# Side-chain swaps in a nanobody against a Burkholderia sulfurtransferase

The target is a rhodanese-related sulfurtransferase from the Burkholderia cepacia complex.

Target sequence: MTDPLTALQRWYASRCNGVWEHAHGIEIANIDNPGWRVKIDGASDGKPLDLHVERDEMDWISIRATDTAFAGYGGPGNLPELLALAADWIKEA

Starting nanobody, numbered sequentially along the chain: QVQLQESGGGLVQPGGSLRLSCAASGFTFSDYSMYWVRQAPEKGLEWVSTINNNGNLIYYKDSVKGRFTVSRDNAKNTLYLQMNSLKPEDAAQYYCAKNTPTHPYQRVQYLSRGQGTQVTVSS

All structures and outcomes are computational predictions, and none has been checked by experiment.

## Trial 1: T50F and Y59I

With T50F and Y59I in CDR2, the nanobody is predicted to bind far worse than the starting design. Originally, its T50 hydrogen-bonds to the backbone of target H52, and its Y59 rests against target L51 and V53. Both hydroxyls are removed, but the variant cannot be placed reliably, so its contacts are unknown.

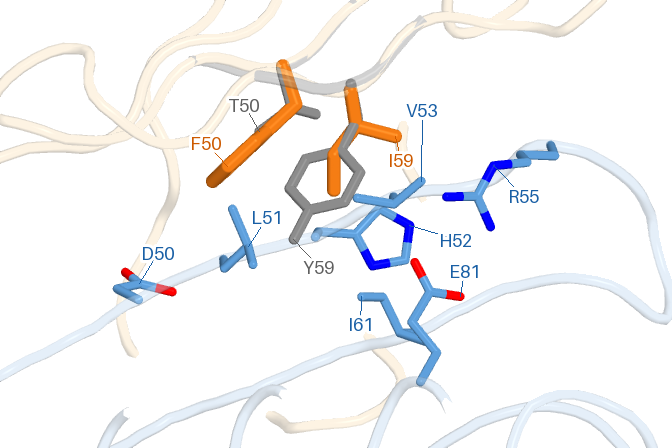
Y59I and T50F, overlaid on the earlier pose near target L51, H52 and V53, with old side chains gray, new ones orange and target residues blue. These views use one predicted model apiece and draw its polar contacts as dashes; the text goes by what most predictions agree on, which may be fewer bonds.

## Trial 2: Y59W and R107H

Y59W and R107H come out far behind the starting design in the prediction. Tryptophan enlarges the ring facing target L51 and V53, while histidine replaces a CDR3 arginine salt-bridged to target E54. Crowding or lost charge could be responsible, though no dependable pose shows either.

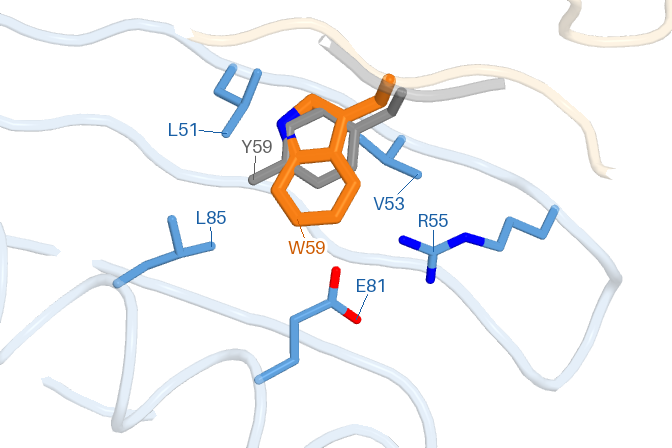
Y59W near target L51, V53 and R55.

## Trial 3: N52S, P104M and V108P

N52S, P104M and V108P together outperform the start in silico, giving the current lead. Binder P104 touches only target Y73, whereas the longer methionine also reaches target S62, I63 and R64. The other swapped positions keep their contacts, and binder T50 gains one with target L51. The wider packing may help, but no swap is tested alone.

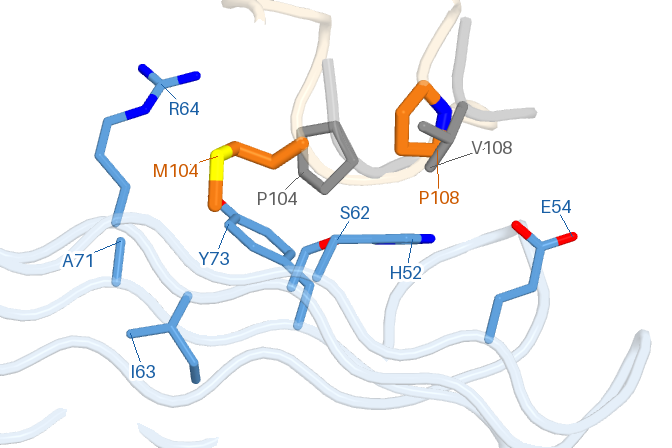
P104M and V108P with target H52, S62, R64 and Y73.

## Trial 4: Y35I and M104P

Adding Y35I and the reversal M104P gives a design predicted to bind better, and both are carried forward. Isoleucine gives up tyrosine's hydrogen bond to the target H52 backbone and only grazes that residue, while proline retreats to target Y73. Binder S33, however, engages target D50 more fully, which may outweigh these losses.

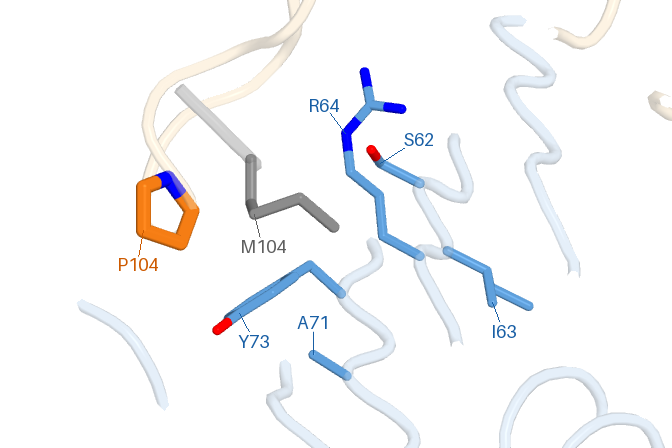
M104P beside target S62, I63, R64 and Y73.

## Trial 5: T100L and Y105T

T100L and Y105T come out about level with the current lead in the prediction and are not kept. Neither side chain at binder position 100 has a lasting contact. T105 still meets target Y73, adds target I31 and bonds through its backbone to target N33, suggesting that an aromatic ring is dispensable here.

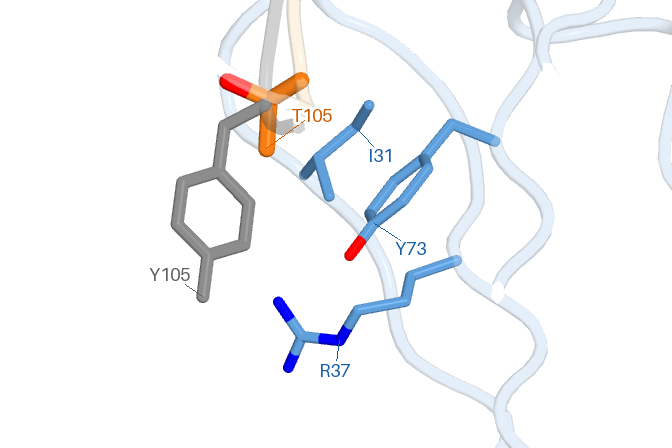
Y105T among target I31, R37 and Y73.

## Trial 6: Y32H, N53H and T102L

The variant carrying Y32H, N53H and T102L is predicted to bind far more weakly than the current lead. Binder H53 keeps asparagine's bond to the target P48 backbone but loses its hold on target L49 and D50. Binder H32 gains a hydrogen bond to target D50 as binder S33 loses one, and position 102 stays unengaged. Disruption around this target aspartate is a plausible cause.

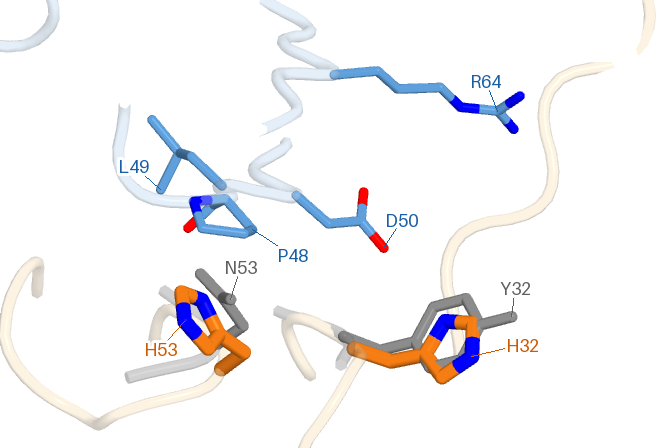
N53H and Y32H with target P48, L49, D50 and R64.

## Trial 7: S33R, P104V and Q106M

S33R, P104V and Q106M underperform heavily in silico. In the current lead, the small S33 fits against target D50 and L51, binder P104 meets target Y73, and binder Q106 is peripheral. Arginine may be too large for the serine's space despite the nearby negative charge, but the variant's placement is too uncertain to tell.

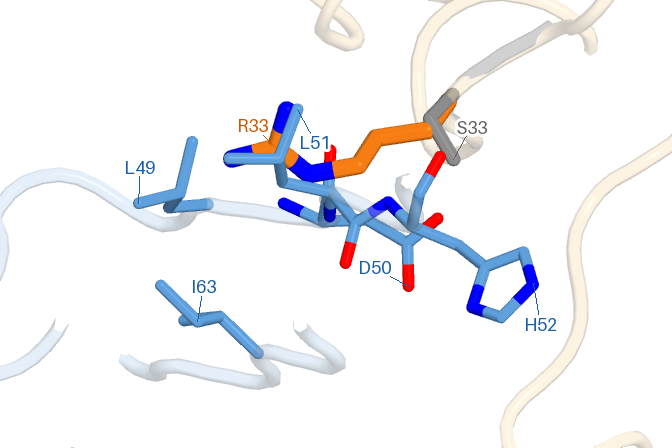
S33R, overlaid on the earlier pose near target D50, L51 and H52.

## Trial 8: I35L and T50L

The prediction puts I35L with T50L far behind the current lead. Binder I35 only brushes target H52, whereas binder T50 bonds to that residue's backbone and lies against target H52 and V53. No trustworthy pose emerges, but leucine's greater bulk and missing hydroxyl at position 50 offer a possible explanation.

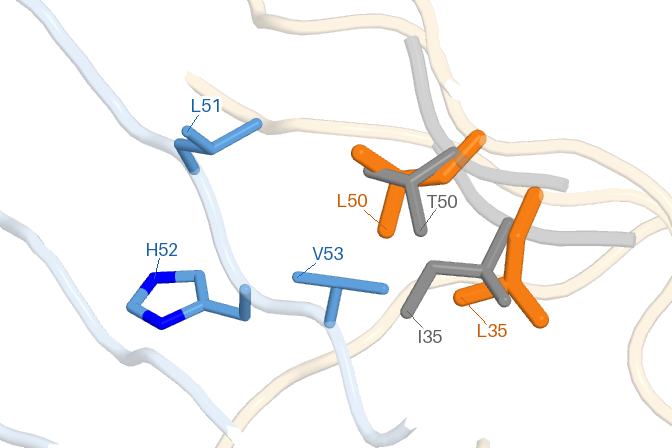
T50L and I35L beside target L51, H52 and V53.

## Trial 9: N53P, N56E and T100N

Much weaker binding is predicted for N53P, N56E and T100N. Binder N53 hydrogen-bonds to the backbone of target P48 and D50, while proline, which has no hydrogen to donate, makes only glancing contact. Binder position 56 loses a faint contact with target K47 and position 100 remains free, so the proline is the likeliest, though unproven, cause.

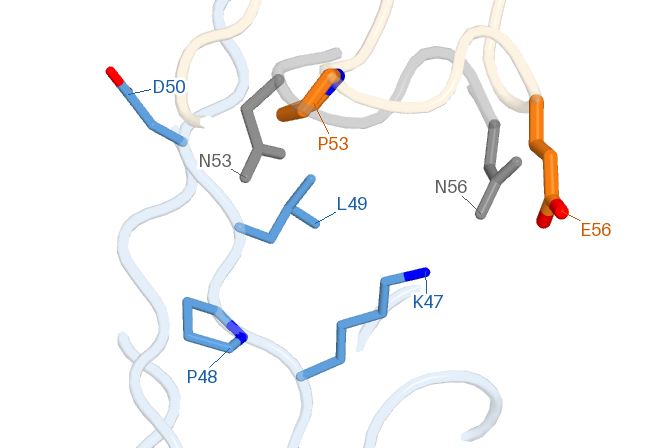
N53P and N56E along target K47, P48, L49 and D50.

## Trial 10: I35Y and Q106D

I35Y and Q106D underperform the current lead in silico. The restored tyrosine regains its hydrogen bond and packing with target H52, but binder S33 falls back to a bond with the target D50 backbone. This mirrors trial 4 and suggests that a large residue at position 35 compromises S33. D106 may also contribute, as it loses glutamine's light contact with target N33 and W60.

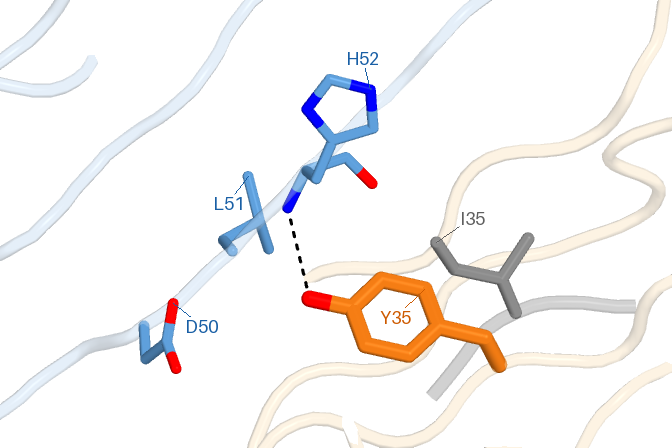
I35Y next to target D50, L51 and H52.

## Trial 11: S52R and P104A

With S52R and P104A, the design is predicted to bind far worse. In the current lead, S52 skims target L49, D50 and L51, where arginine may lack room, and P104 offers target Y73 more surface than alanine would. The variant has no reliable pose against which to check either idea.

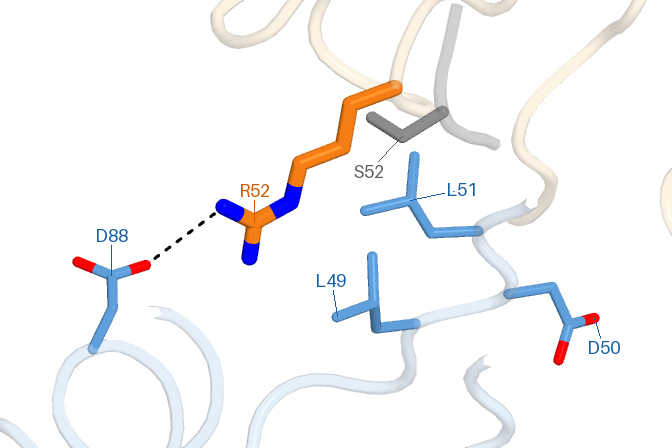
S52R near target L49, D50, L51 and D88.

## Trial 12: T50L and Y59F

T50L, now paired with Y59F, again comes out far behind in the prediction. Phenylalanine preserves the ring that faces target L51 and V53, but leucine cannot supply threonine's side-chain bond to the target H52 backbone. Like both earlier variants lacking binder T50, this one cannot be positioned with confidence, which implicates that residue without isolating it.

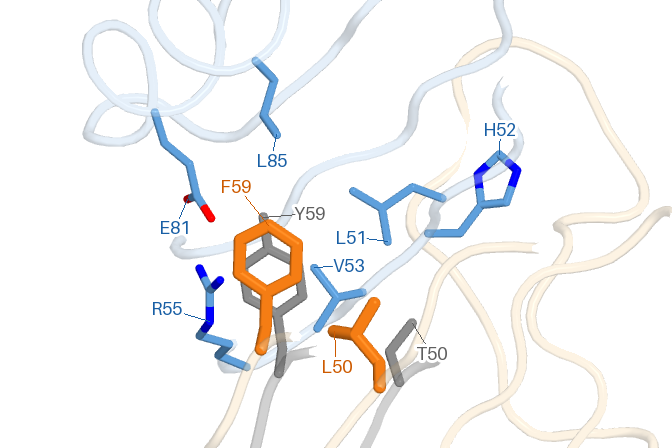
Y59F and T50L facing target L51, H52 and V53.

## Trial 13: S52Y and I58A

The CDR2 swaps S52Y and I58A underperform by a wide margin in silico. Binder I58 has no persistent target contact, although it could support the loop, and the variant's contacts are unresolved. As in trial 11, a bulky residue at binder position 52 may crowd the target stretch from L49 to L51.

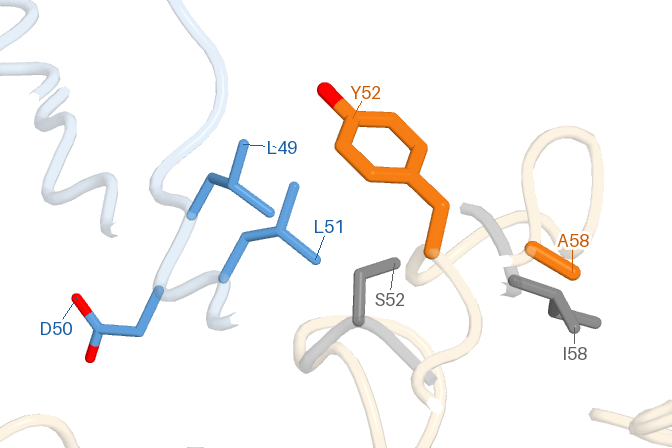
S52Y and I58A with target L49, D50 and L51.

## Trial 14: N53D, Y105A and R107H

The combination of N53D, Y105A and R107H is predicted to bind more weakly than the current lead. Binder D53 holds target L49 and D50 but, lacking the amide donor, drops the bond to the target P48 backbone. Binder A105 still touches target Y73. H107 trades the salt bridge with target E54 for hydrogen bonds to target E54, W60 and the E57 backbone, which apparently do not make up for the losses.

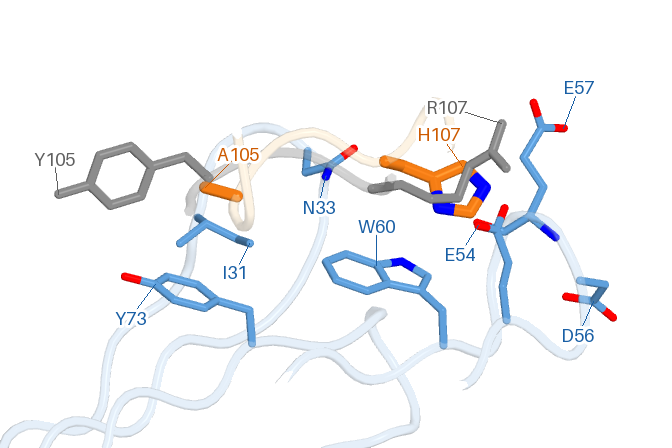
R107H and Y105A among target N33, E54, E57, W60 and Y73.

## Trial 15: Q106N and Q109E

Q106N and Q109E come out ahead in the prediction and join the current lead. Where glutamine makes only marginal contact, the shorter N106 bonds through its backbone to target S62. Binder Y105 gains a hydrogen bond to target D32, and binder R107 gains one to the target E57 backbone, although some packing is lost. Position 109 has no stable contact before or after, so the benefit may reflect a resettled CDR3.

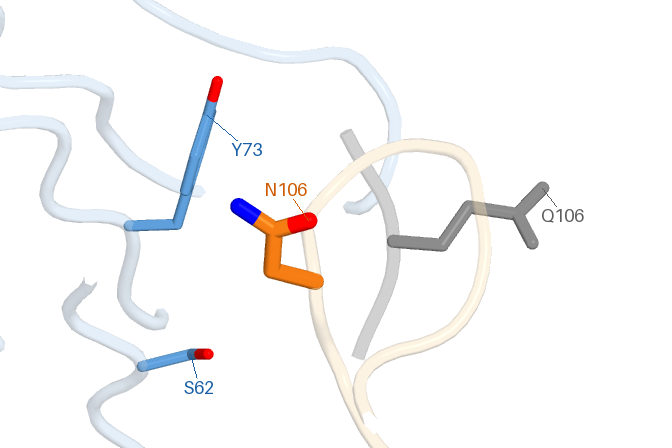
Q106N near target S62 and Y73, with the old binder overlaid on the new pose.

## Trial 16: S33K and R107Y

Predicted binding is far worse with S33K and R107Y. Lysine replaces the compact serine that bonds to target D50 and the target H52 backbone, and tyrosine removes the charge paired with target E54. The pose is uncertain, but the result echoes the earlier trials that lengthen binder residue 33 or remove R107.

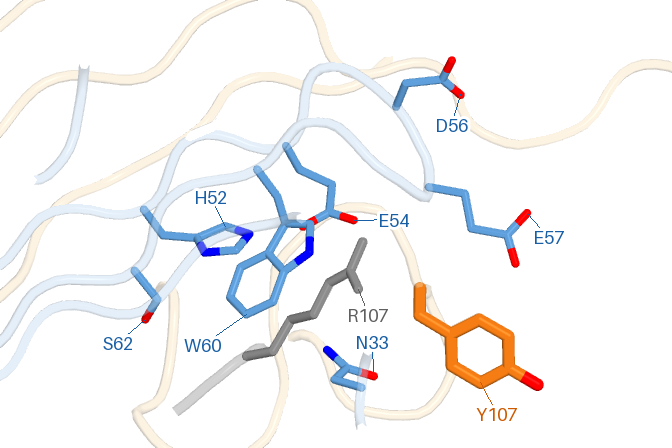
R107Y, overlaid on the earlier pose near target E54, E57 and W60.

## Trial 17: N53S and Y110D

N53S and Y110D fall far behind the current lead in the prediction. Binder S53 retains the hydrogen bonds to target D50 but loses asparagine's packing with target L49 and D50, while D110 loses tyrosine's contact with target H52. Other CDR3 contacts rearrange, and the bond from binder N106 to target S62 disappears. Lost packing at either swapped position could matter.

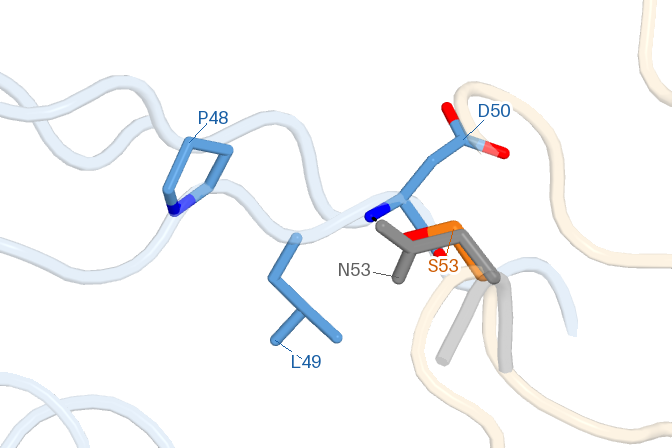
N53S beside target P48, L49 and D50.

## Trial 18: T100D and P108V

With T100D and the reversal P108V, the nanobody is predicted to bind far more tightly, and both swaps are kept. Binder P108 leans on target H52, whereas valine lies against target E54 and bonds to it through the binder backbone, plausibly using the amide hydrogen that proline lacks. D100, like threonine, has no sustained contact, but may shape the loop. Elsewhere, binder D31 and N53 gain bonds to target R64 and P48 respectively, while binder S33, Y105 and N106 give up hydrogen bonds. The contacts do not reveal each swap's share of the gain.

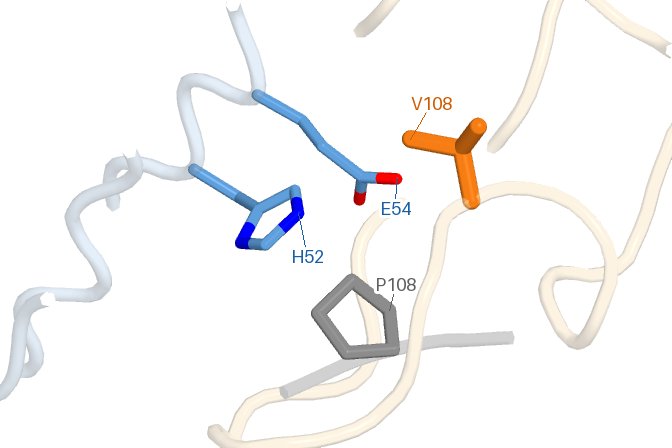
P108V with target H52 and E54, the old binder overlaid on the new pose.

## The resulting design and what the predictions favor

The best design overall comes from trial 18 and is predicted to bind far better than the start, with a confidently modelled interface. It carries Y35I, N52S, T100D, Q106N and Q109E.

Final sequence: QVQLQESGGGLVQPGGSLRLSCAASGFTFSDYSMIWVRQAPEKGLEWVSTISNNGNLIYYKDSVKGRFTVSRDNAKNTLYLQMNSLKPEDAAQYYCAKNDPTHPYNRVEYLSRGQGTQVTVSS

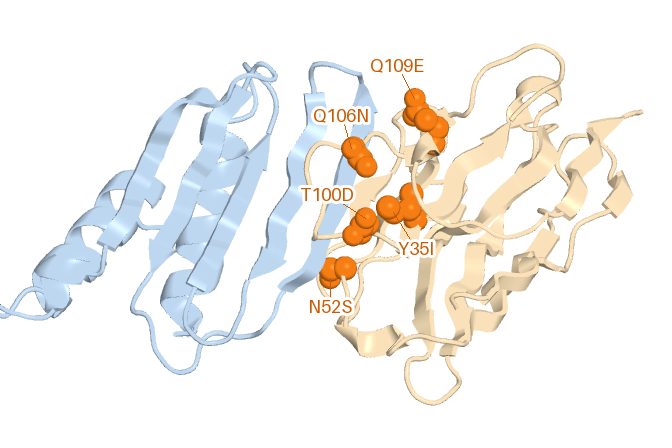
The whole final complex, with the target pale blue, the binder pale orange and side chains that differ from the start as orange spheres.

The predictions favor a binder that follows the target segment from P48 to E54 with compact polar residues: serine at 33 against target D50, threonine at 50 for the target H52 backbone, and asparagine at 53 for the backbone of target P48 and D50. Around them, binder W47, L57 and Y59 provide hydrophobic cover for target L49, L51, V53 and L85. Isoleucine appears preferable to tyrosine at binder position 35.

In CDR3, the favored pattern is arginine at 107 for the salt bridge to target E54, valine at 108 alongside it, and packing from positions 104 and 105 against target Y73. Binder D100, N106 and E109 belong to the best design, but their individual value is unresolved, and E109 lies close to the like charge of target E54.

The predictions disfavor bulky side chains at binder positions 33, 50 and 52, replacement of N53 or Y59, and loss of the positive charge at 107. Because every trial combines swaps, these preferences are inferred from recurring patterns.